# Tuning a minibinder against a DUF302 protein

The target is a DUF302 domain-containing protein from Actinomycetes.

Target sequence: MFYREQHEMTRIDIFTGVPFDQFVTALEKAAPPVDRAVFAKIAESGGDWNDVLAAAAENAPNELMVYGKIDATELFSVAGHHTRAIEYLIGNHVIAETMFRHDPKALLYAPLRMLVHSDGDGNAVFTMDQPGPAFDSLGIDEVSKVGEGLDRKVVNLLRVAGVEVEEAFA

Starting binder: MSFLEEYIEDKVEEARDDFKLLFPDLATEENEKIVEERMRKFLREAYEEEGQISVPAVAIYREFQKIVEELKEAQ

All structures and binding effects here are model predictions, so experiments might show something different.

## 1. Q65M

Problem: Binder Q65, in helix 3, hydrogen-bonds to target N50. Does Q65M enhance binding?

Solution: Yes, predicted binding improves, and this mutant becomes the template for further swaps. Methionine only grazes target N50, and binder I53 stops packing against target R159, so the contacts don't explain the gain.

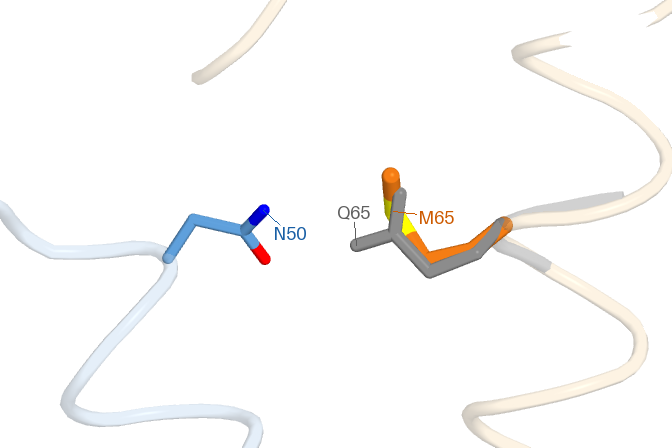
Q65M beside target N50, with the old side chain gray, the new one orange and the target blue. Dashes in these pictures mark polar contacts in a single prediction; a bond that most other predictions lack is treated as absent in the text.

## 2. L21D/F64W

Problem: Binder L21, in helix 1, brushes target W49 and R101, while F64, in helix 3, has no steady partner. Does L21D/F64W leave affinity unchanged?

Solution: No, predicted affinity actually rises, and both swaps join the template. D21 forms a salt bridge with target R101, and the larger W64 ring reaches target L53. Either charge pairing or hydrophobic contact could be responsible.

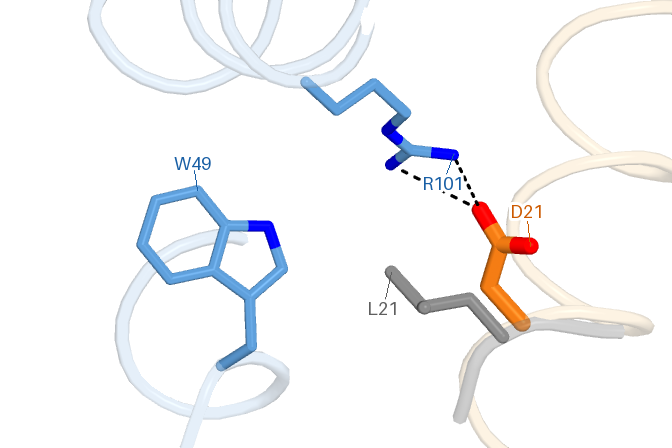
L21D with target W49 and R101.

## 3. F3Y/E14L

Problem: In binder helix 1, F3 rests against target R152, V155 and E166, while E14 pairs with target K153 near the like-charged target E63. Should F3Y/E14L go into affinity maturation?

Solution: No, it is predicted to undermine binding badly. Y3 adds hydrogen bonds to target R152 and N156, but L14 loses steady contact. The missing salt bridge may outweigh the new bonds, or the hydroxyl may itself be costly.

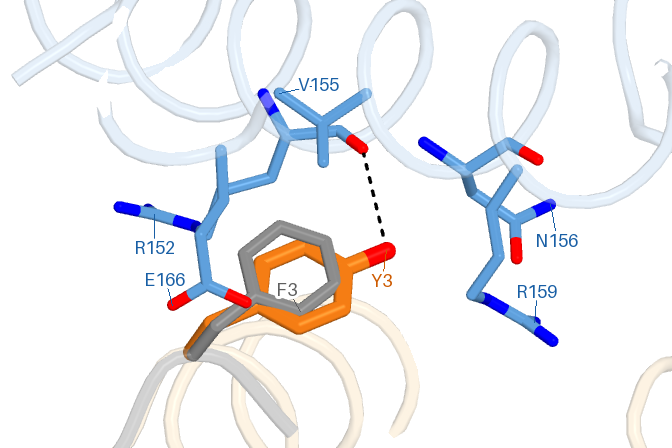
F3Y among target R152, V155, N156 and E166.

## 4. Y61F/M65E

Problem: In binder helix 3, Y61 hydrogen-bonds to target N50 and lies against target L53, A54 and A57. M65 grazes that same N50. Is Y61F/M65E a stronger or weaker binder than the template?

Solution: Weaker, in the model. F61 keeps the hydrophobic contacts but loses the hydrogen bond, E65 finds no partner, and binder L22 and W64 lose packing. The hydroxyl may help seat this region.

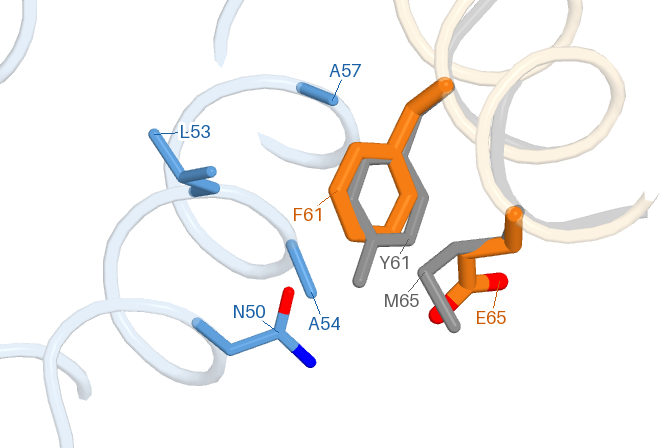
Y61F/M65E facing target N50, L53, A54 and A57.

## 5. R62M

Problem: Binder R62, in helix 3, just reaches target E58. Were the binder to carry R62M, how would it fare?

Solution: It is predicted to match the template, which stays. M62 makes no lasting contact, suggesting that the arginine contributes little despite the nearby opposite charge.

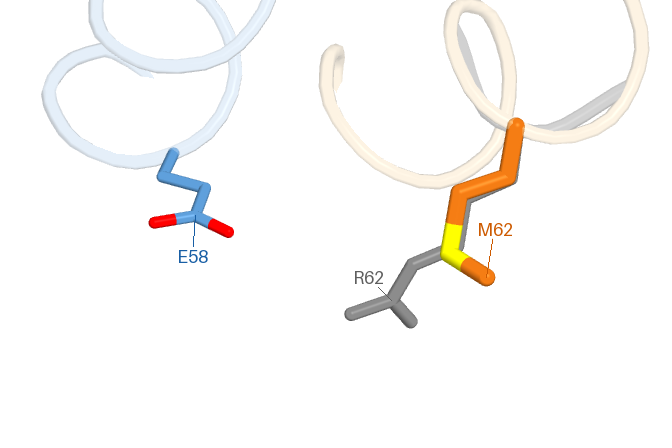
R62M near target E58.

## 6. F23L/Y61M

Problem: Binder loop residue F23 skims target N50, which Y61 hydrogen-bonds while covering target L53, A54 and A57. What is the net effect of F23L/Y61M?

Solution: A large loss in predicted binding. L23 disengages, M61 keeps only target A54 and A57, and binder D18 and L22 lose packing. Flexible methionine is probably a poor substitute for the broad ring, though F23L may contribute.

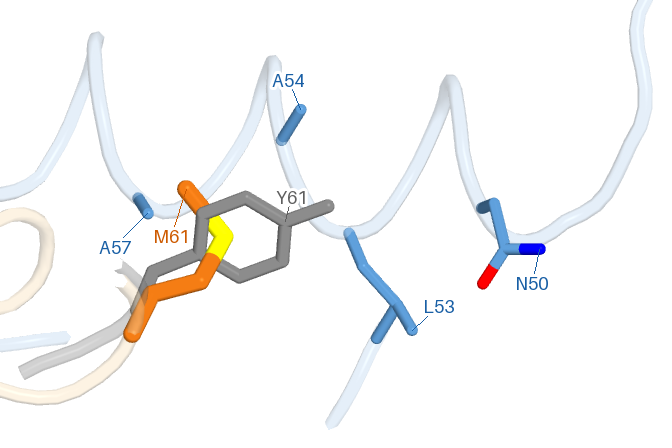
Y61M with target N50, L53, A54 and A57.

## 7. D21Q

Problem: Binder D21 forms a salt bridge with target R101. Does D21Q enhance binding?

Solution: No, computed binding is unaltered, and D21 stays. Neutral glutamine only brushes target R101, so the bridge looks dispensable. Mutant 2 may owe more to gaining W64 or shedding L21.

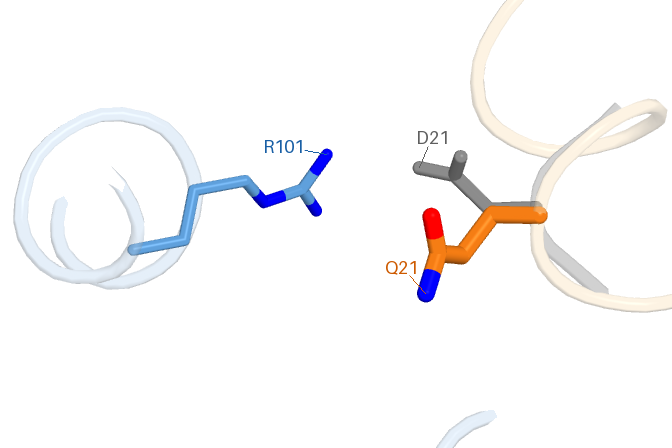
D21Q beside target R101.

## 8. D18Y/A57W/W64R

Problem: Binder D18 (helix 1) and W64 both touch target L53. Binder A57 (helix 3) sits against target A57 and P61, sharing a backbone hydrogen bond with the latter. Does D18Y/A57W/W64R leave affinity intact?

Solution: No, predicted affinity drops sharply. Y18 adds target V94, and W57 spreads to target L53, A56, A60, E63 and N92. However, R64 and binder L22 largely release target L53, and binder E6 loses its salt bridge. The added bulk may displace better contacts.

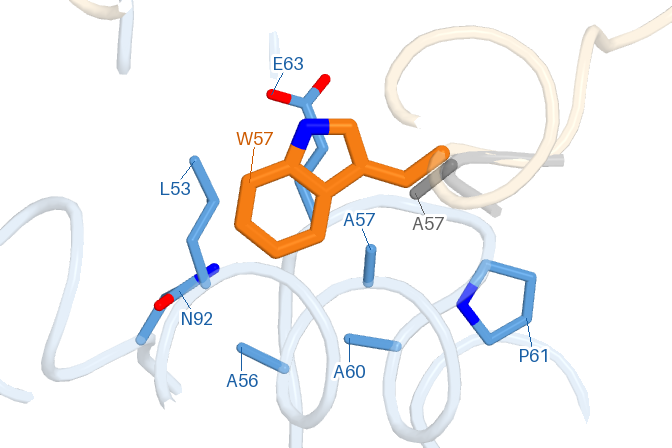
A57W among target L53, A57, P61, E63 and N92.

## 9. E6L/S54P/V58N

Problem: Binder E6 (helix 1) forms a salt bridge with target R152, S54 (loop) skims target N62 and V160, and V58 (helix 3) leans on target A57 and E58. Should E6L/S54P/V58N go into affinity maturation?

Solution: Yes, it is predicted to boost binding and becomes the template. P54 nestles against target N62, N156 and V160, and L6 still lies along target R152. N58 and binder Y7 loosen their hold. Proline may fill this site and stiffen the loop, but its effect isn't isolated.

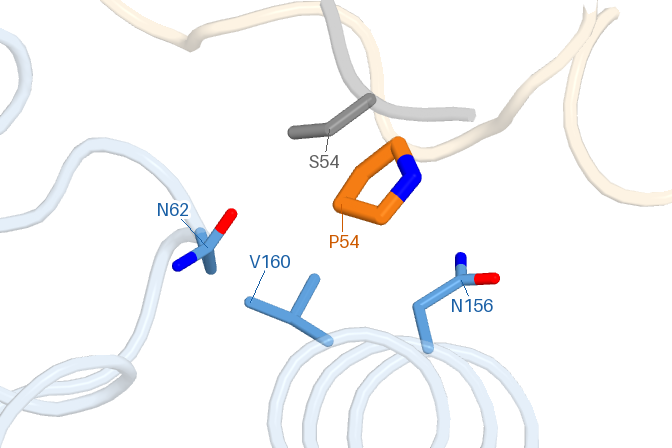
S54P near target N62, N156 and V160, with the old binder overlaid on the new pose.

## 10. F3Y/K11R/E13W

Problem: Along binder helix 1, F3 touches target R152, V155, N156 and E166, while K11 and E13 form salt bridges with target E63 and K145, respectively. Is F3Y/K11R/E13W stronger or weaker than the template?

Solution: Weaker, by prediction. Y3 trades target R152 for R159 and hydrogen-bonds to target N156. R11 keeps its bridge but nears the positive target K153, and W13 merely rests on target K145. Poorer charge matching could explain the decline.

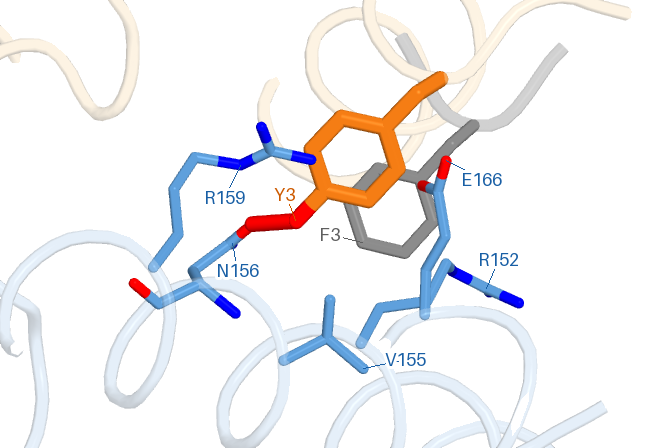
F3Y with target R152, V155, N156, R159 and E166.

## 11. L6F/Y7F/L22F

Problem: In binder helix 1, L6 lies along target R152, Y7 grazes target E63, R152 and N156, and L22 meets target W49, N50 and L53. How would a binder carrying L6F/Y7F/L22F fare?

Solution: Far worse than the template, the model predicts. F6 keeps its partner and F7 settles on target N156, but F22 loses target N50. Binder I53 also loses a backbone hydrogen bond with target R159. Rigid rings may fit poorly where the leucines sit.

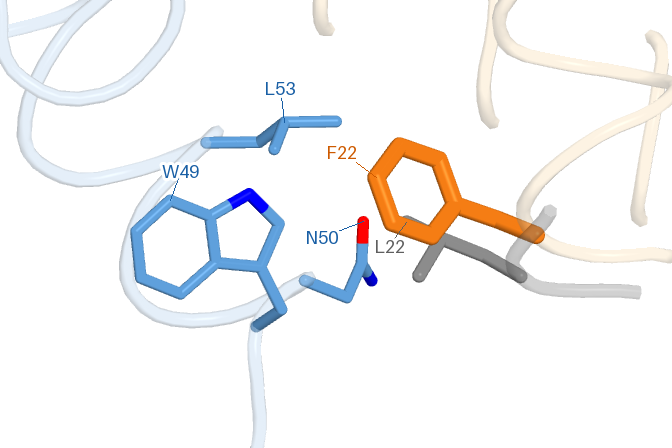
L22F against target W49, N50 and L53.

## 12. F3A/E14A/P56L

Problem: Binder F3 covers the patch around target V155, E14 pairs with target K153, and loop residue P56 brushes target P61. What is the net effect of F3A/E14A/P56L?

Solution: A large loss in computed binding. L56 gains packing against target P61, but A3 scarcely reaches target E166 and A14 has no steady partner. Losing both ring and salt bridge probably outweighs that gain.

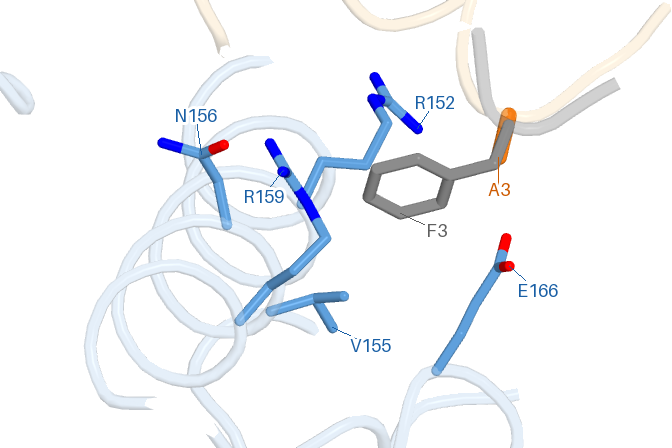
F3A facing target R152, V155, N156 and E166.

## 13. K11N/A57G

Problem: Binder K11 pairs with target E63, and binder A57 tucks against target A57 and P61. Does K11N/A57G enhance binding?

Solution: No, it greatly reduces predicted binding. Neutral N11 loses the salt bridge, while G57 keeps the backbone hydrogen bond but gives up the methyl group's packing. Both losses may matter, and glycine could also loosen the helix.

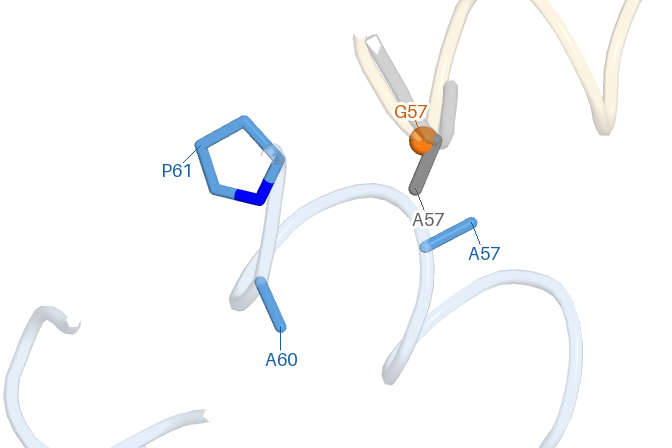
A57G beside target A57, A60 and P61.

## 14. D10W/I53N/V55M

Problem: Binder D10, in helix 1, forms a salt bridge with target R152. In the loop, I53 has a backbone hydrogen bond with target R159, and V55 skims target P61. Does D10W/I53N/V55M leave affinity intact?

Solution: No, modelled affinity falls steeply. W10 touches target R152 without pairing its charge, N53 loses the hydrogen bond, and M55 remains peripheral. The lost polar links are plausible causes.

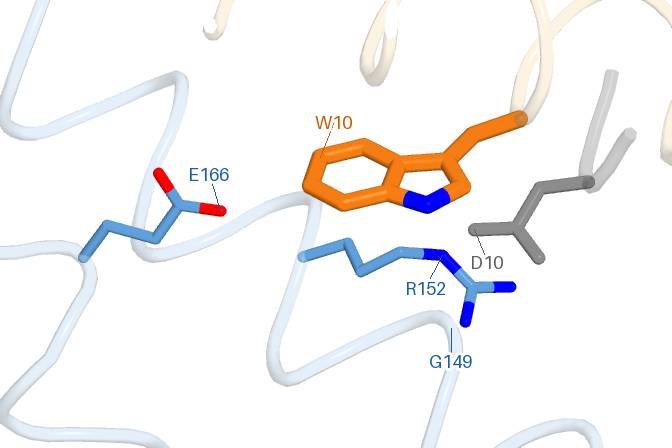
D10W near target G149, R152 and E166.

## 15. A57S

Problem: Binder A57 fits against target A57 and P61. Should A57S go into affinity maturation?

Solution: It is optional, since predicted binding is about the same, and the template keeps alanine. Serine preserves the contacts and adds hydrogen bonds to the backbone of target A60 and P61. These may only repay the cost of taking its hydroxyl out of water.

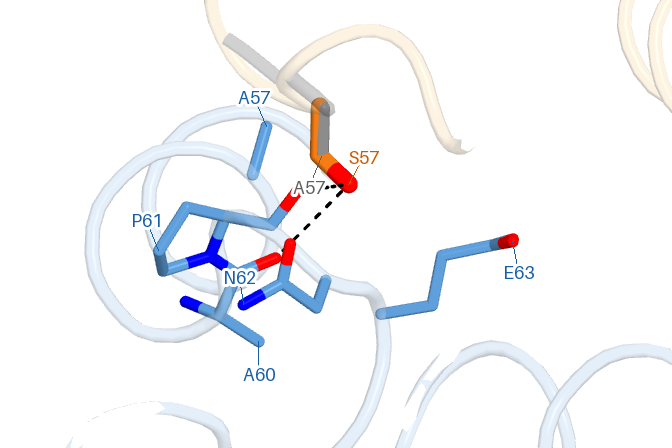
A57S with target A57, A60 and P61.

## 16. D10N

Problem: Binder D10 pairs its negative charge with target R152. Is D10N stronger or weaker than the template?

Solution: Weaker, the model says. N10 gives up the salt bridge and hydrogen-bonds to target K153 instead. Because this lone swap hardly changes size, the charge itself probably matters.

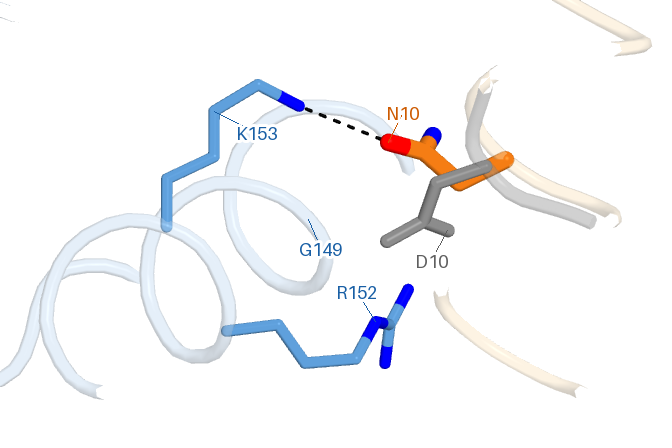
D10N among target G149, R152 and K153.

## 17. F3M/D18L/P54L

Problem: Binder F3 meets target R152, V155, N156 and E166, D18 touches target L53, and P54 sits against target N62, N156 and V160. Were the binder to carry F3M/D18L/P54L, how would it fare?

Solution: It is expected to bind far worse than the template. L18 keeps its partner, but M3 loses target N156, L54 retains only that residue, and binder I53 loses its hydrogen bond. Shape may matter more here than hydrophobicity alone.

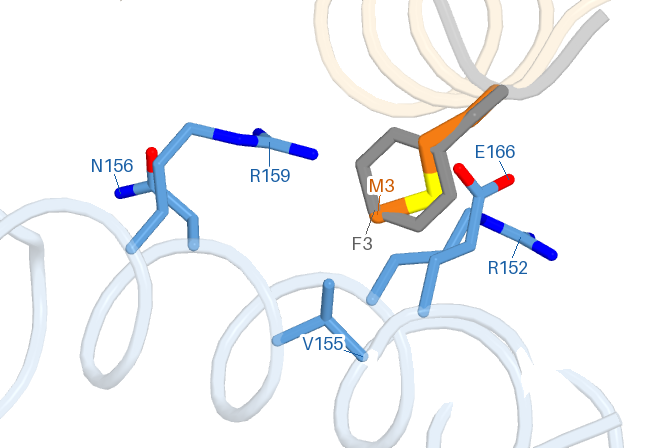
F3M beside target R152, V155, N156 and E166.

## What this target wants

The best design is mutant 9, which carries E6L/L21D/S54P/V58N/F64W/Q65M. It is predicted to bind far better than the starting binder, with a confidently modelled interface.

Final binder: MSFLELYIEDKVEEARDDFKDLFPDLATEENEKIVEERMRKFLREAYEEEGQIPVPANAIYREWMKIVEELKEAQ

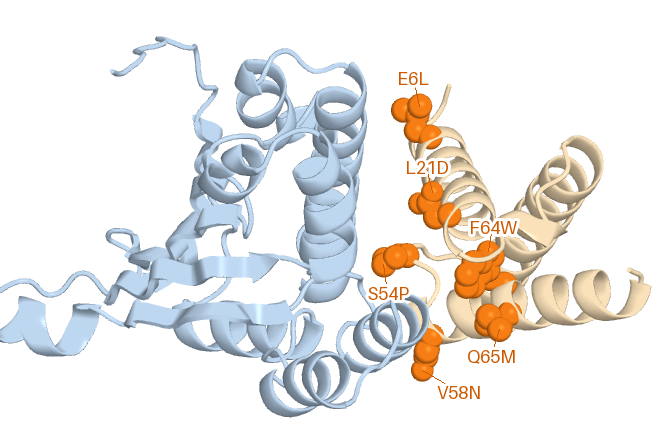
The final complex, with the target pale blue, the binder pale orange and the changed side chains as orange spheres.

On binder helix 1, the predictions favor phenylalanine at position 3, leucines at 6 and 22, and charges that complement the target. D10, K11, E13 and E14 pair with target R152, E63, K145 and K153, respectively. The case for D10 is clearest, since the others change only in combination.

In the binder's loop and helix 3, they favor P54 against target N62, N156 and V160, an intact I53 backbone bond, and a small alanine or serine at 57. Aromatic Y61 and W64 cover target L53, with the tyrosine also hydrogen-bonding to target N50. Binder positions 21 and 62 tolerate the neutral replacements tried.

The predictions disfavor mutants that strip the charges at binder positions 10 to 14, replace F3 or Y61, or put glycine or tryptophan at 57. Added bulk is best avoided where its new contacts come at the expense of existing ones.